Our starting design is an antibody Fv, modelled against a thioredoxin domain-containing protein from Bacillales, where it sits across a patch of loops and the helical surface beside them. Nobody has measured binding here: every structure and every outcome is a computed prediction.

Here is the target: MQDWTKEKQLEERILQEEKLALYFYTPLCGTCQLAGRMLEIAEQAVPRFPYAKANLNYVPQMAEKYQIESVPCLLLLKNGKAIDKVYAFQSVPALFEKLSSF

And here is the starting design: VH: EVQLVQSGAEVKKPGSSVKVSCKASGYTFSDYFISWVRQAPGQGLEWMGEIFLRLDRAYYAQKFQGRVTITADESTSTAYMELSSLRSEDTAVYYCARREELISGLDYWGQGTLVTVSS VL: NFMLTQPHSVSESPGKTVTISCTRSSGDIRFFFVQWYQQRPGSAPTTVIYRNNQRPSGVPDRFSGSIDSSSNSASLTISGLKTEDEADYYCQSSKVSRMSLVFGGGTKLTVL

In silico complex, binder last:
Amino acid sequence: MQDWTKEKQLEERILQEEKLALYFYTPLCGTCQLAGRMLEIAEQAVPRFPYAKANLNYVPQMAEKYQIESVPCLLLLKNGKAIDKVYAFQSVPALFEKLSSF
Amino acid sequence: EVQLVQSGAEVKKPGSSVKVSCKASGYTFSDYFISWVRQAPGQGLEWMGEIFLRLDRAYYAQKFQGRVTITADESTSTAYMELSSLRSEDTAVYYCARREELISGLDYWGQGTLVTVSS
Amino acid sequence: NFMLTQPHSVSESPGKTVTISCTRSSGDIRFFFVQWYQQRPGSAPTTVIYRNNQRPSGVPDRFSGSIDSSSNSASLTISGLKTEDEADYYCQSSKVSRMSLVFGGGTKLTVL
Repeated sequence: MQDWTKEKQLEERILQEEKLALYFYTPLCGTCQLAGRMLEIAEQAVPRFPYAKANLNYVPQMAEKYQIESVPCLLLLKNGKAIDKVYAFQSVPALFEKLSSF
Repeated sequence: EVQLVQSGAEVKKPGSSVKVSCKASGYTFSDYFISWVRQAPGQGLEWMGEIFLRLDRAYYAQKFQGRVTITADESTSTAYMELSSLRSEDTAVYYCARREELISGLDYWGQGTLVTVSS
Repeated sequence: NFMLTQPHSVSESPGKTVTISCTRSSGDIRFFFVQWYQQRPGSAPTTVIYRNNQRPSGVPDRFSGSIDSSSNSASLTISGLKTEDEADYYCQSSKVSRMSLVFGGGTKLTVL
């Protein structure tokens, strides 16, 4: 999945995608490494739309825009609008089902 | 060693503005956040806002929105907090403090700057 | 929005152990680090615990922090109490979506 932490116009980049899986993390988040690996595995199984990640410390305006309460956080976006917001990355099969129905 | 050194005490009249400085040393200034916290006499700690130097962007507590401006100068490793339209209830000690990231808190504190608002 | 609730005051004898509680009103306390600040009269706050249970350099190991997910609370424990531990103690946590830090009301520790 692509790293968009340093994307100059992140909000405009998001609007360019009809469907997007956008994953937020921070370096001090204890569960984010596992959540990120689970999402990478699920991406390989459902490669039908772009997947991106961002370090929320560098894009804090996204926390306000999408009402992100904690990390890890996966947003499923259609044309920049969040249709799902996932905090509990329970398992790779659970992610696969959610991504397959997106 | 990480240090945050603030400007000296100020006495202000109601309706005026104050600008407090916070000079950082001992770390890479742009890698951290600087928060501003105030404490009225005999009261608890109150968060005012912070700046993300990497983004040159400040965020404010709702109570202070429209009256506080937080800025930074990377070339001097100095953060500033300006509070306008001062009232007697703005009499407090104003602290700057360093923040590592969004899910963490304050690790190093400045010494504080007493601002007294009196007629 | 959430609140952090601390007891207004606690007291204990030198050499004993005290625990100061900090209860988060909403949101799971495990997702955000809790910090503890010590403030002696006339002085700036200093951090005695960060990231729930870590001590900055120079803070004695008799200071410890913990989280209890079942009560959605944090605790600061000070063992082997000394008279110099007499201070105000504040817990603090955060809310990412509002970019805000939230302090508890503070606890005055008296060492009798």

I mark the binder's heavy and light chains with H: and L:, so a residue without a prefix belongs to the target. Numbering runs sequentially along each chain and follows no antibody scheme.

CDR-H3 makes a cluster of contacts. H:Glu101 hydrogen-bonds to Thr26 and the backbone of Leu28, H:Leu102 rests on Leu56 and Asn57, and H:Ile103 meets Leu28, Cys29 and Val71. CDR-H2 covers Tyr58 and Pro60, while the light chain follows the loop from Gln67 to Ser70 and also reaches Leu28. Each mutant is made from the best design so far, which I call the baseline, and is compared with it.

We begin with L:V96N, in CDR-L3, where the valine only grazes Leu56, Ala63, Ile68 and Glu69. The predicted interface is likely worse than the baseline's, so valine stays. The mutant cannot be placed reliably on the target, which leaves us no new contacts to read. My inference is that a polar amide is poorly repaid for giving up water among these largely hydrophobic neighbours.

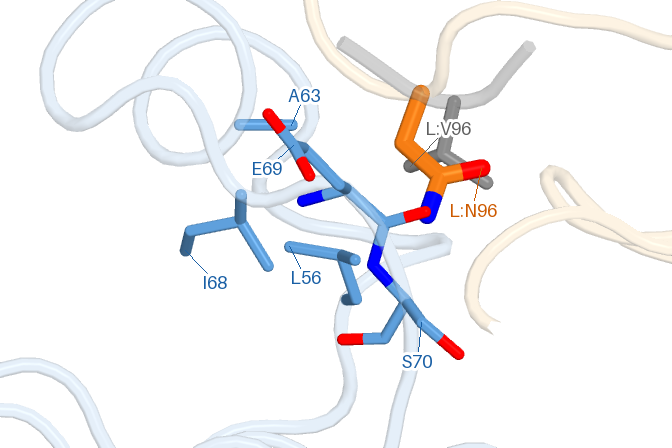
L:V96N is shown with the old side chain in gray, the new one in orange, and the target's Leu56, Ala63, Ile68, Glu69 and Ser70 in blue. The close-ups each come from a single predicted structure, whose polar contacts are dashed; only those that persist from model to model count as bonds in the text.

Next door is L:S97W. The serine lies against Gln67, hydrogen-bonds to Glu69, and pairs its backbone with that of Ile68. In the prediction this looks like a wash, and we keep serine. Tryptophan retains the backbone bond and spreads over Ala63, Glu64, Gln67, Ile68 and Glu69, but gives up the hydrogen bond to Glu69. Perhaps the added surface just offsets that loss.

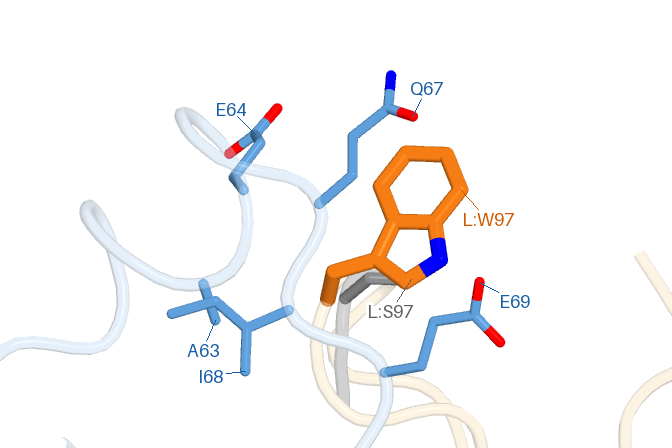
L:S97W is shown with Ala63, Glu64, Gln67, Ile68 and Glu69.

Over in CDR-H3, H:I103D replaces the isoleucine that sits against Leu28, Cys29 and Val71. With this edit, the binder's predicted hold loosens, and the baseline stands. No dependable arrangement of the complex emerges. Pushing a carboxylate against three nonpolar side chains is probably costly.

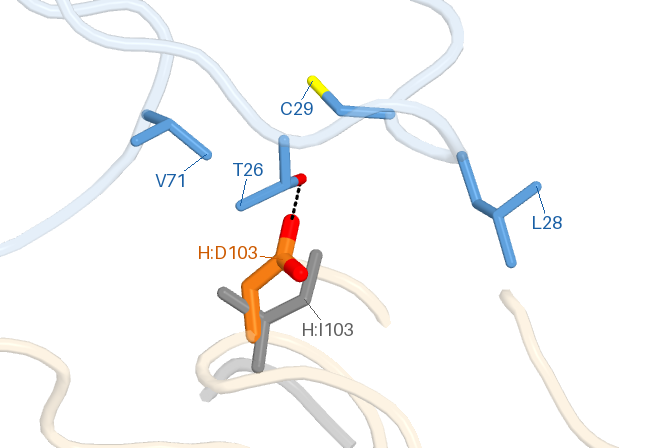
H:I103D is shown with Thr26, Leu28, Cys29 and Val71.

Now take L:V96L, again at the valine that hardly reaches Leu56, Ala63, Ile68 and Glu69. Once this edit is made, the modelled interaction is strengthened, and the mutant becomes our baseline. Leucine settles against Leu56, Ile68, Glu69 and Ser70, and elsewhere H:Phe52 picks up Asn57. One more carbon seems to fill space that valine leaves open, while keeping the site hydrophobic.

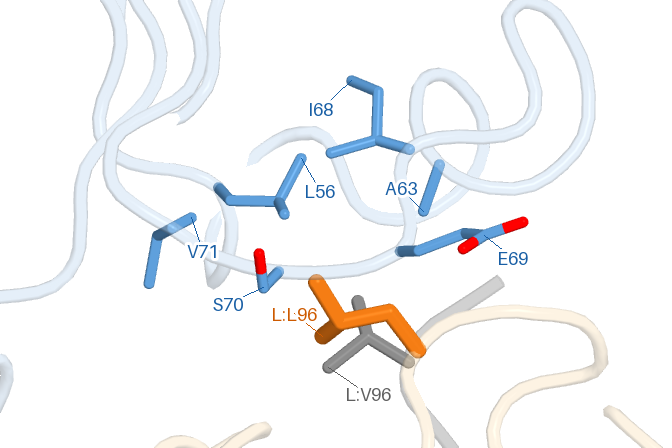
L:V96L is shown among Leu56, Ala63 and the loop from Ile68 to Val71.

H:E101T changes a glutamate that, in this baseline, hydrogen-bonds to Thr26, Asn57 and the Leu28 backbone, and lies against Leu28 and Asn57. For predicted binding, this is a large step backward, so glutamate stays. The mutant's position on the target is uncertain. Threonine can form hydrogen bonds, but it is uncharged and probably too short to reach these partners.

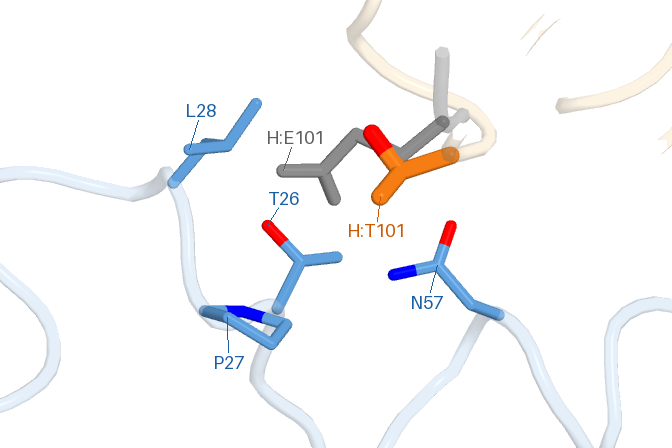
H:E101T is laid onto the earlier design's pose, beside Thr26, Pro27, Leu28 and Asn57.

In CDR-L1, L:F31S replaces a phenylalanine that leans on Ser70. This seems to help predicted binding, and we carry it forward. The new serine only brushes Ser70, so added contact does not explain the gain. Possibly a large nonpolar ring is an awkward neighbour for this polar stretch of loop.

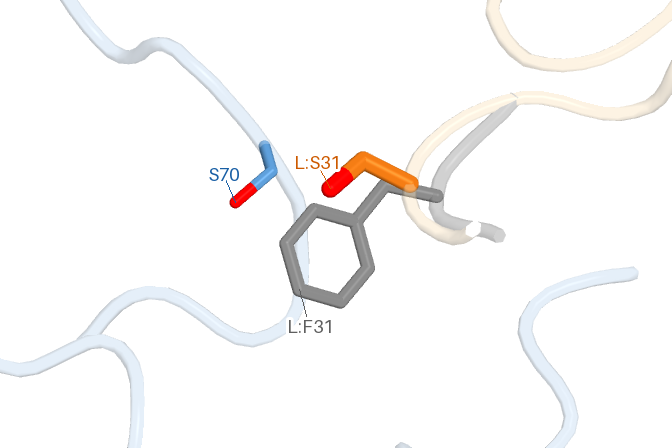
L:F31S is shown next to Ser70.

H:I103M takes us back to the isoleucine, which now touches Leu28 and Cys29. The computed interface is likely poorer than the baseline's, and we leave the edit behind. Methionine contacts Thr26 and Val71 instead, and H:Phe52 loses Asn57. Taken with the aspartate mutant, this suggests that the site needs shape as well as hydrophobicity, with a compact, branched side chain staying on Leu28 and Cys29.

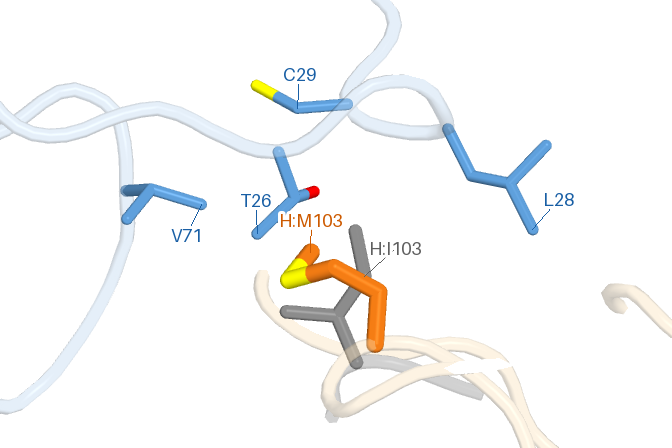
H:I103M is shown with Thr26, Leu28, Cys29 and Val71.

With L:F32M, we change a phenylalanine that by now makes only glancing contact with Glu69. Computationally it looks like an upgrade, and it joins the baseline. Methionine touches Glu69 just as lightly, but other things shift. H:Leu55 gains Tyr58, H:Ile103 gains Val71, and the backbone of L:Ser31 hydrogen-bonds to Ser70, while H:Phe52 loses Asn57. The benefit may be indirect, with removal of the ring letting the loops seat differently.

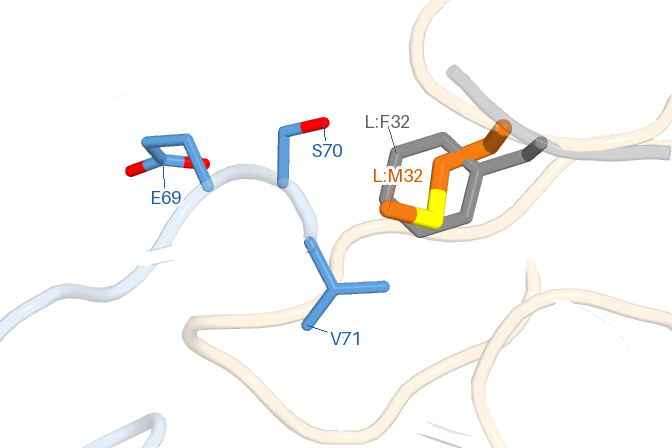
L:F32M is shown with Glu69, Ser70 and Val71.

L:M32T then replaces that methionine, at the fringe of Glu69. The binder's expected hold is essentially unchanged, and methionine remains. Threonine also just skims Glu69, while H:Glu101 adds close contact with Thr26 and L:Lys95 with Glu69. Since two quite different side chains do about equally well, being rid of the ring may matter more than what replaces it.

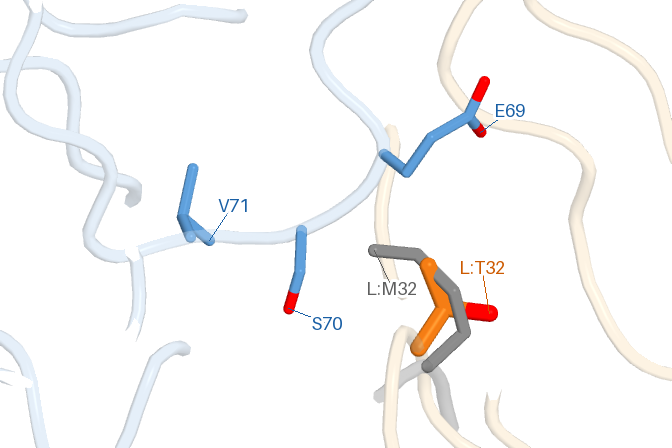
L:M32T is shown with Glu69, Ser70 and Val71.

Consider L:S97G. The serine still touches Gln67 and hydrogen-bonds to Glu69 and, backbone to backbone, to Ile68. Once the edit is made, the predicted interaction is badly undermined, so we keep serine. Glycine holds the Ile68 bond and makes a backbone bond to Gln67, but the bond to Glu69 disappears. So do the baseline's salt bridge from L:Lys95 to Glu69 and the contact of H:Leu55 with Tyr58. Remember that tryptophan is tolerated without the serine's hydroxyl. That suggests the trouble is having no side chain at all, which removes packing and may leave the loop too flexible.

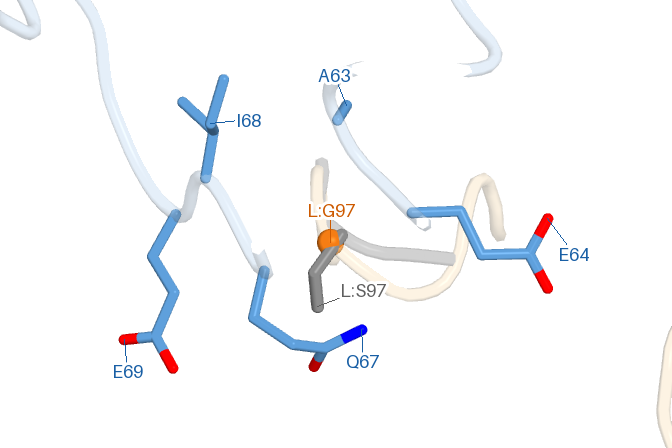
L:S97G is shown with Ala63, Glu64, Gln67, Ile68 and Glu69.

L:S31N alters the serine whose backbone bonds to Ser70. In terms of predicted binding, it is neither a gain nor a loss, and the baseline stands. Asparagine keeps that bond and also rests against Ser70; L:Lys95 adds contact with Glu69, and H:Phe52 loses Tyr58. A bond made by the backbone is open to either residue, which may be why both serve.

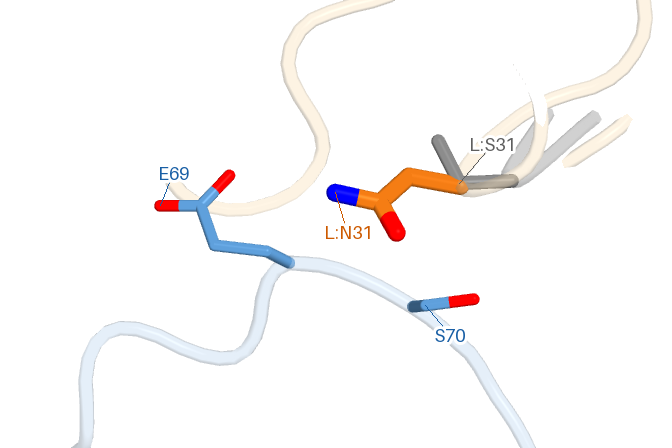
L:S31N is shown beside Glu69 and Ser70.

For H:E101M, recall that the glutamate bonds to Thr26 and the Leu28 backbone while lying against Leu28 and Asn57. This seems to hurt predicted binding severely, and we drop it. There is no trustworthy placement to inspect. Methionine has comparable length but no carboxylate, so reach alone is apparently not enough.

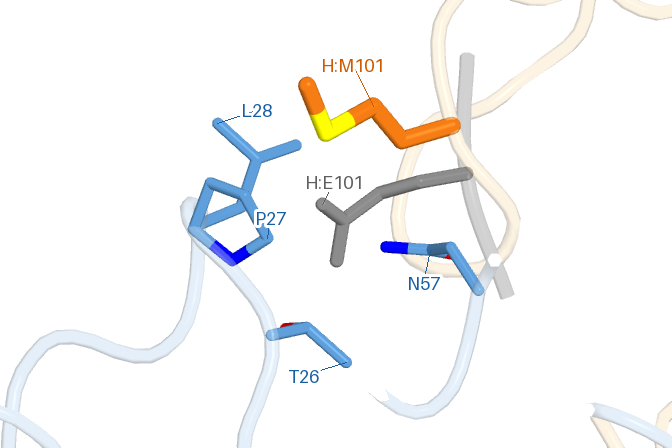
H:E101M is laid onto the earlier design's pose, beside Thr26, Pro27, Leu28 and Asn57.

In CDR-H2, H:Y59R replaces a tyrosine resting on Pro60. The modelled interface is likely on a par with the baseline's, so tyrosine stays. Arginine trades the proline contact for a salt bridge with Glu64, and L:Ser31 loses its backbone bond to Ser70. These changes plausibly cancel, particularly as a salt bridge must compete with water.

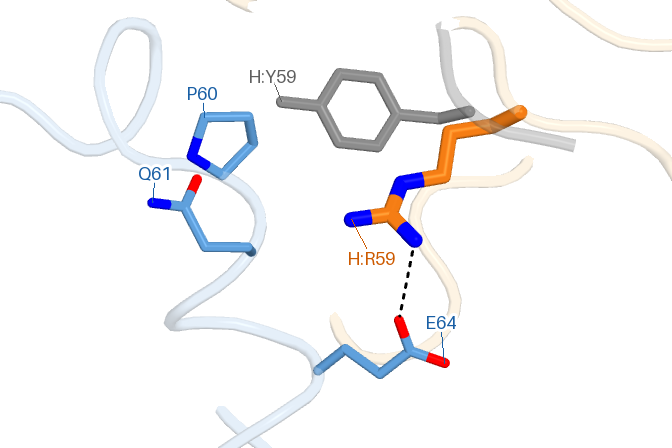
H:Y59R is shown with Pro60, Gln61 and Glu64.

L:L96Y changes the leucine seated among Leu56, Ile68, Glu69 and Ser70. In the prediction it looks like a major downgrade, and leucine remains. Tyrosine touches all the same residues and Ala63 too, but the L:Lys95 salt bridge to Glu69, the L:Ser31 bond to Ser70 and the H:Ile103 contact with Val71 all go. The ring probably overfills the site and displaces its neighbours, and its hydroxyl may be unwelcome too.

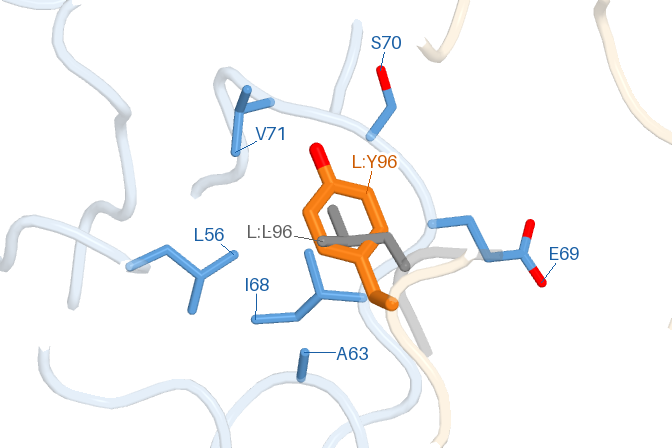
L:L96Y is shown among Leu56, Ala63 and the loop from Ile68 to Val71.

Now H:L102F, where the leucine lies on Leu56, Asn57 and Pro60, with its backbone bonded to Asn57. With this edit, the computed hold loosens sharply, and we keep leucine. Phenylalanine has the same partners and the same bond, and only the H:Ile103 contact with Val71 is lost. The contacts hardly explain so large a drop, though the rigid ring may fit poorly.

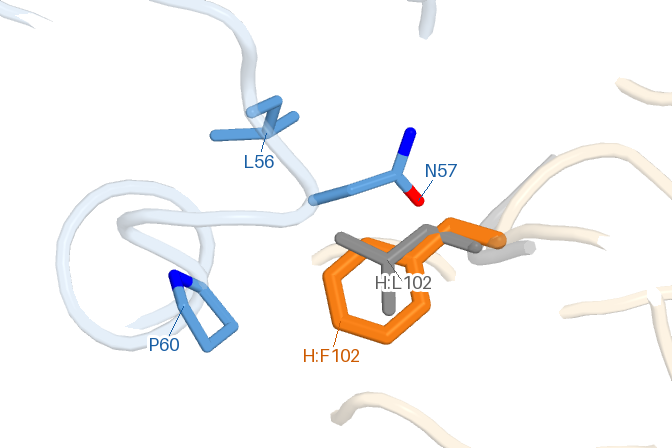
H:L102F is shown with Leu56, Asn57 and Pro60.

H:L102Y starts from that same leucine on Leu56, Asn57 and Pro60. Once it is made, the modelled interaction is greatly weakened, and the baseline stands. Again the local contacts and backbone bond survive, and again H:Ile103 loses Val71. Both rings fare badly, with or without a hydroxyl, which points toward size and shape as the cause.

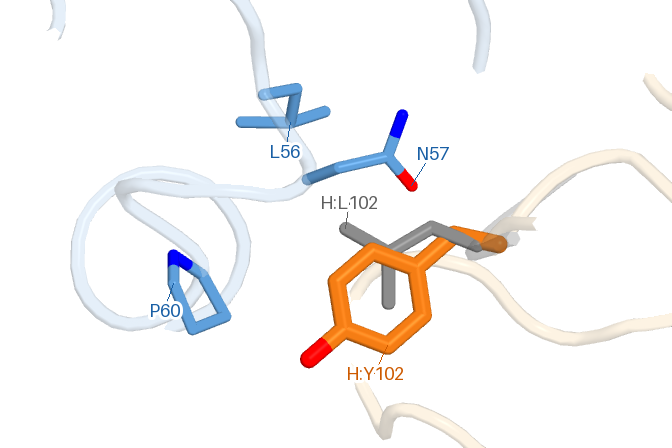
H:L102Y is shown with Leu56, Asn57 and Pro60.

H:E101A puts alanine in place of the glutamate bonded to Thr26 and the Leu28 backbone. For expected binding, this is a long step backward, so glutamate stays. The prediction does not settle on a credible complex. Threonine, methionine and alanine all lack the carboxylate, and I infer that its hydrogen bonds help anchor CDR-H3.

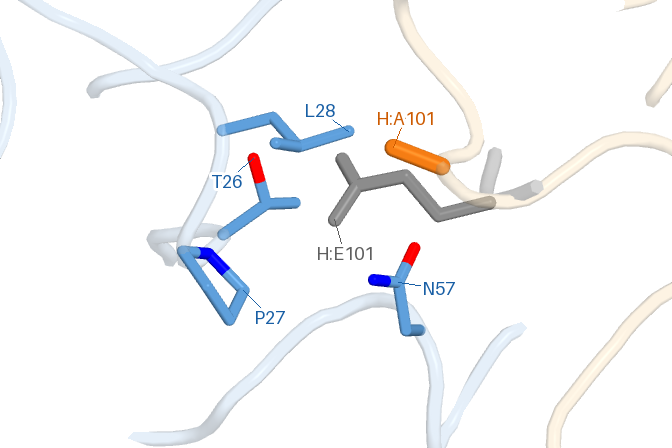
H:E101A is laid onto the earlier design's pose, beside Thr26, Pro27, Leu28 and Asn57.

Back in CDR-L1, L:F33Y changes a phenylalanine in faint contact with Leu28. It seems to help predicted binding, and becomes the baseline. Tyrosine hydrogen-bonds to the backbones of Leu28 and Gly30, while L:Lys95 adds contact with Glu69 and H:Ile103 loses Val71. The ring presumably holds the new hydroxyl within reach of backbone groups that phenylalanine cannot engage. Notice, too, that losing the Val71 contact need not mean a worse design.

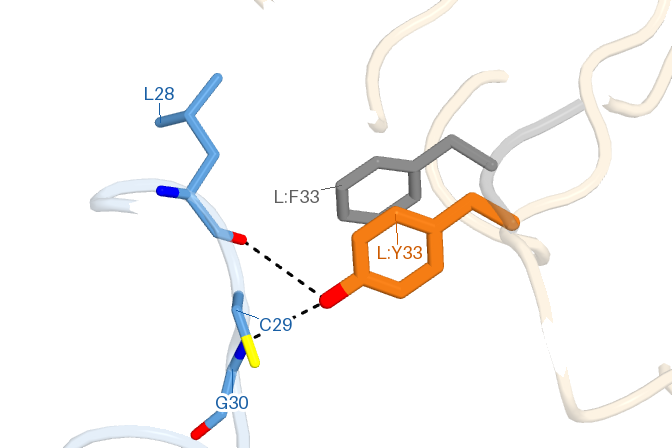
L:F33Y is shown with Leu28, Cys29 and Gly30.

The best design of the series therefore carries L:V96L, L:F31S, L:F32M and L:F33Y. Its predicted binding is far better than the starting design's, and its interface is modelled with confidence.

Here is its sequence: VH: EVQLVQSGAEVKKPGSSVKVSCKASGYTFSDYFISWVRQAPGQGLEWMGEIFLRLDRAYYAQKFQGRVTITADESTSTAYMELSSLRSEDTAVYYCARREELISGLDYWGQGTLVTVSS VL: NFMLTQPHSVSESPGKTVTISCTRSSGDIRSMYVQWYQQRPGSAPTTVIYRNNQRPSGVPDRFSGSIDSSSNSASLTISGLKTEDEADYYCQSSKLSRMSLVFGGGTKLTVL

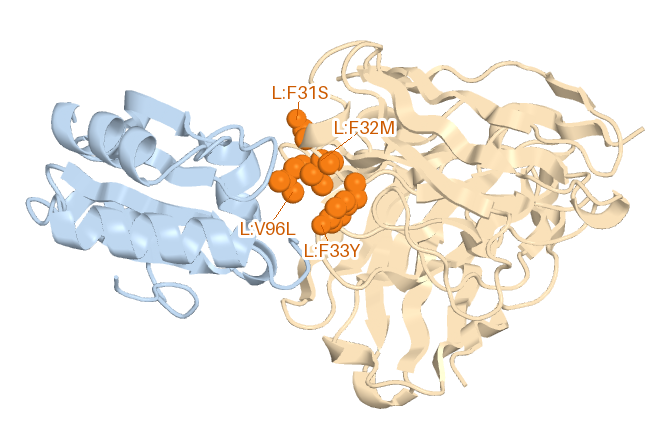
The whole final complex is shown with the target in pale blue, the binder in pale orange, and the side chains that differ from the start as orange spheres.

So what does this target want? Along the loop from Thr26 to Gly30, the predictions favor H:Glu101 and L:Tyr33 for their hydrogen bonds, including those to the target's backbone, with the branched H:Ile103 against Leu28 and Cys29. Around Leu56 they favor medium-sized aliphatic side chains, H:Leu102 and L:Leu96. Along Gln67 to Ser70, they favor backbone hydrogen bonds from L:97 and a small polar L:31, with L:Lys95 pairing with Glu69. There is some latitude: serine or tryptophan at L:97, methionine or threonine at L:32, and tyrosine or arginine at H:59.

The predictions argue against removing the carboxylate at H:101, putting aromatic rings at H:102, or using aspartate or methionine at H:103. On the light chain, they disfavor asparagine or tyrosine at L:96, glycine at L:97, and phenylalanine at L:31 and L:32.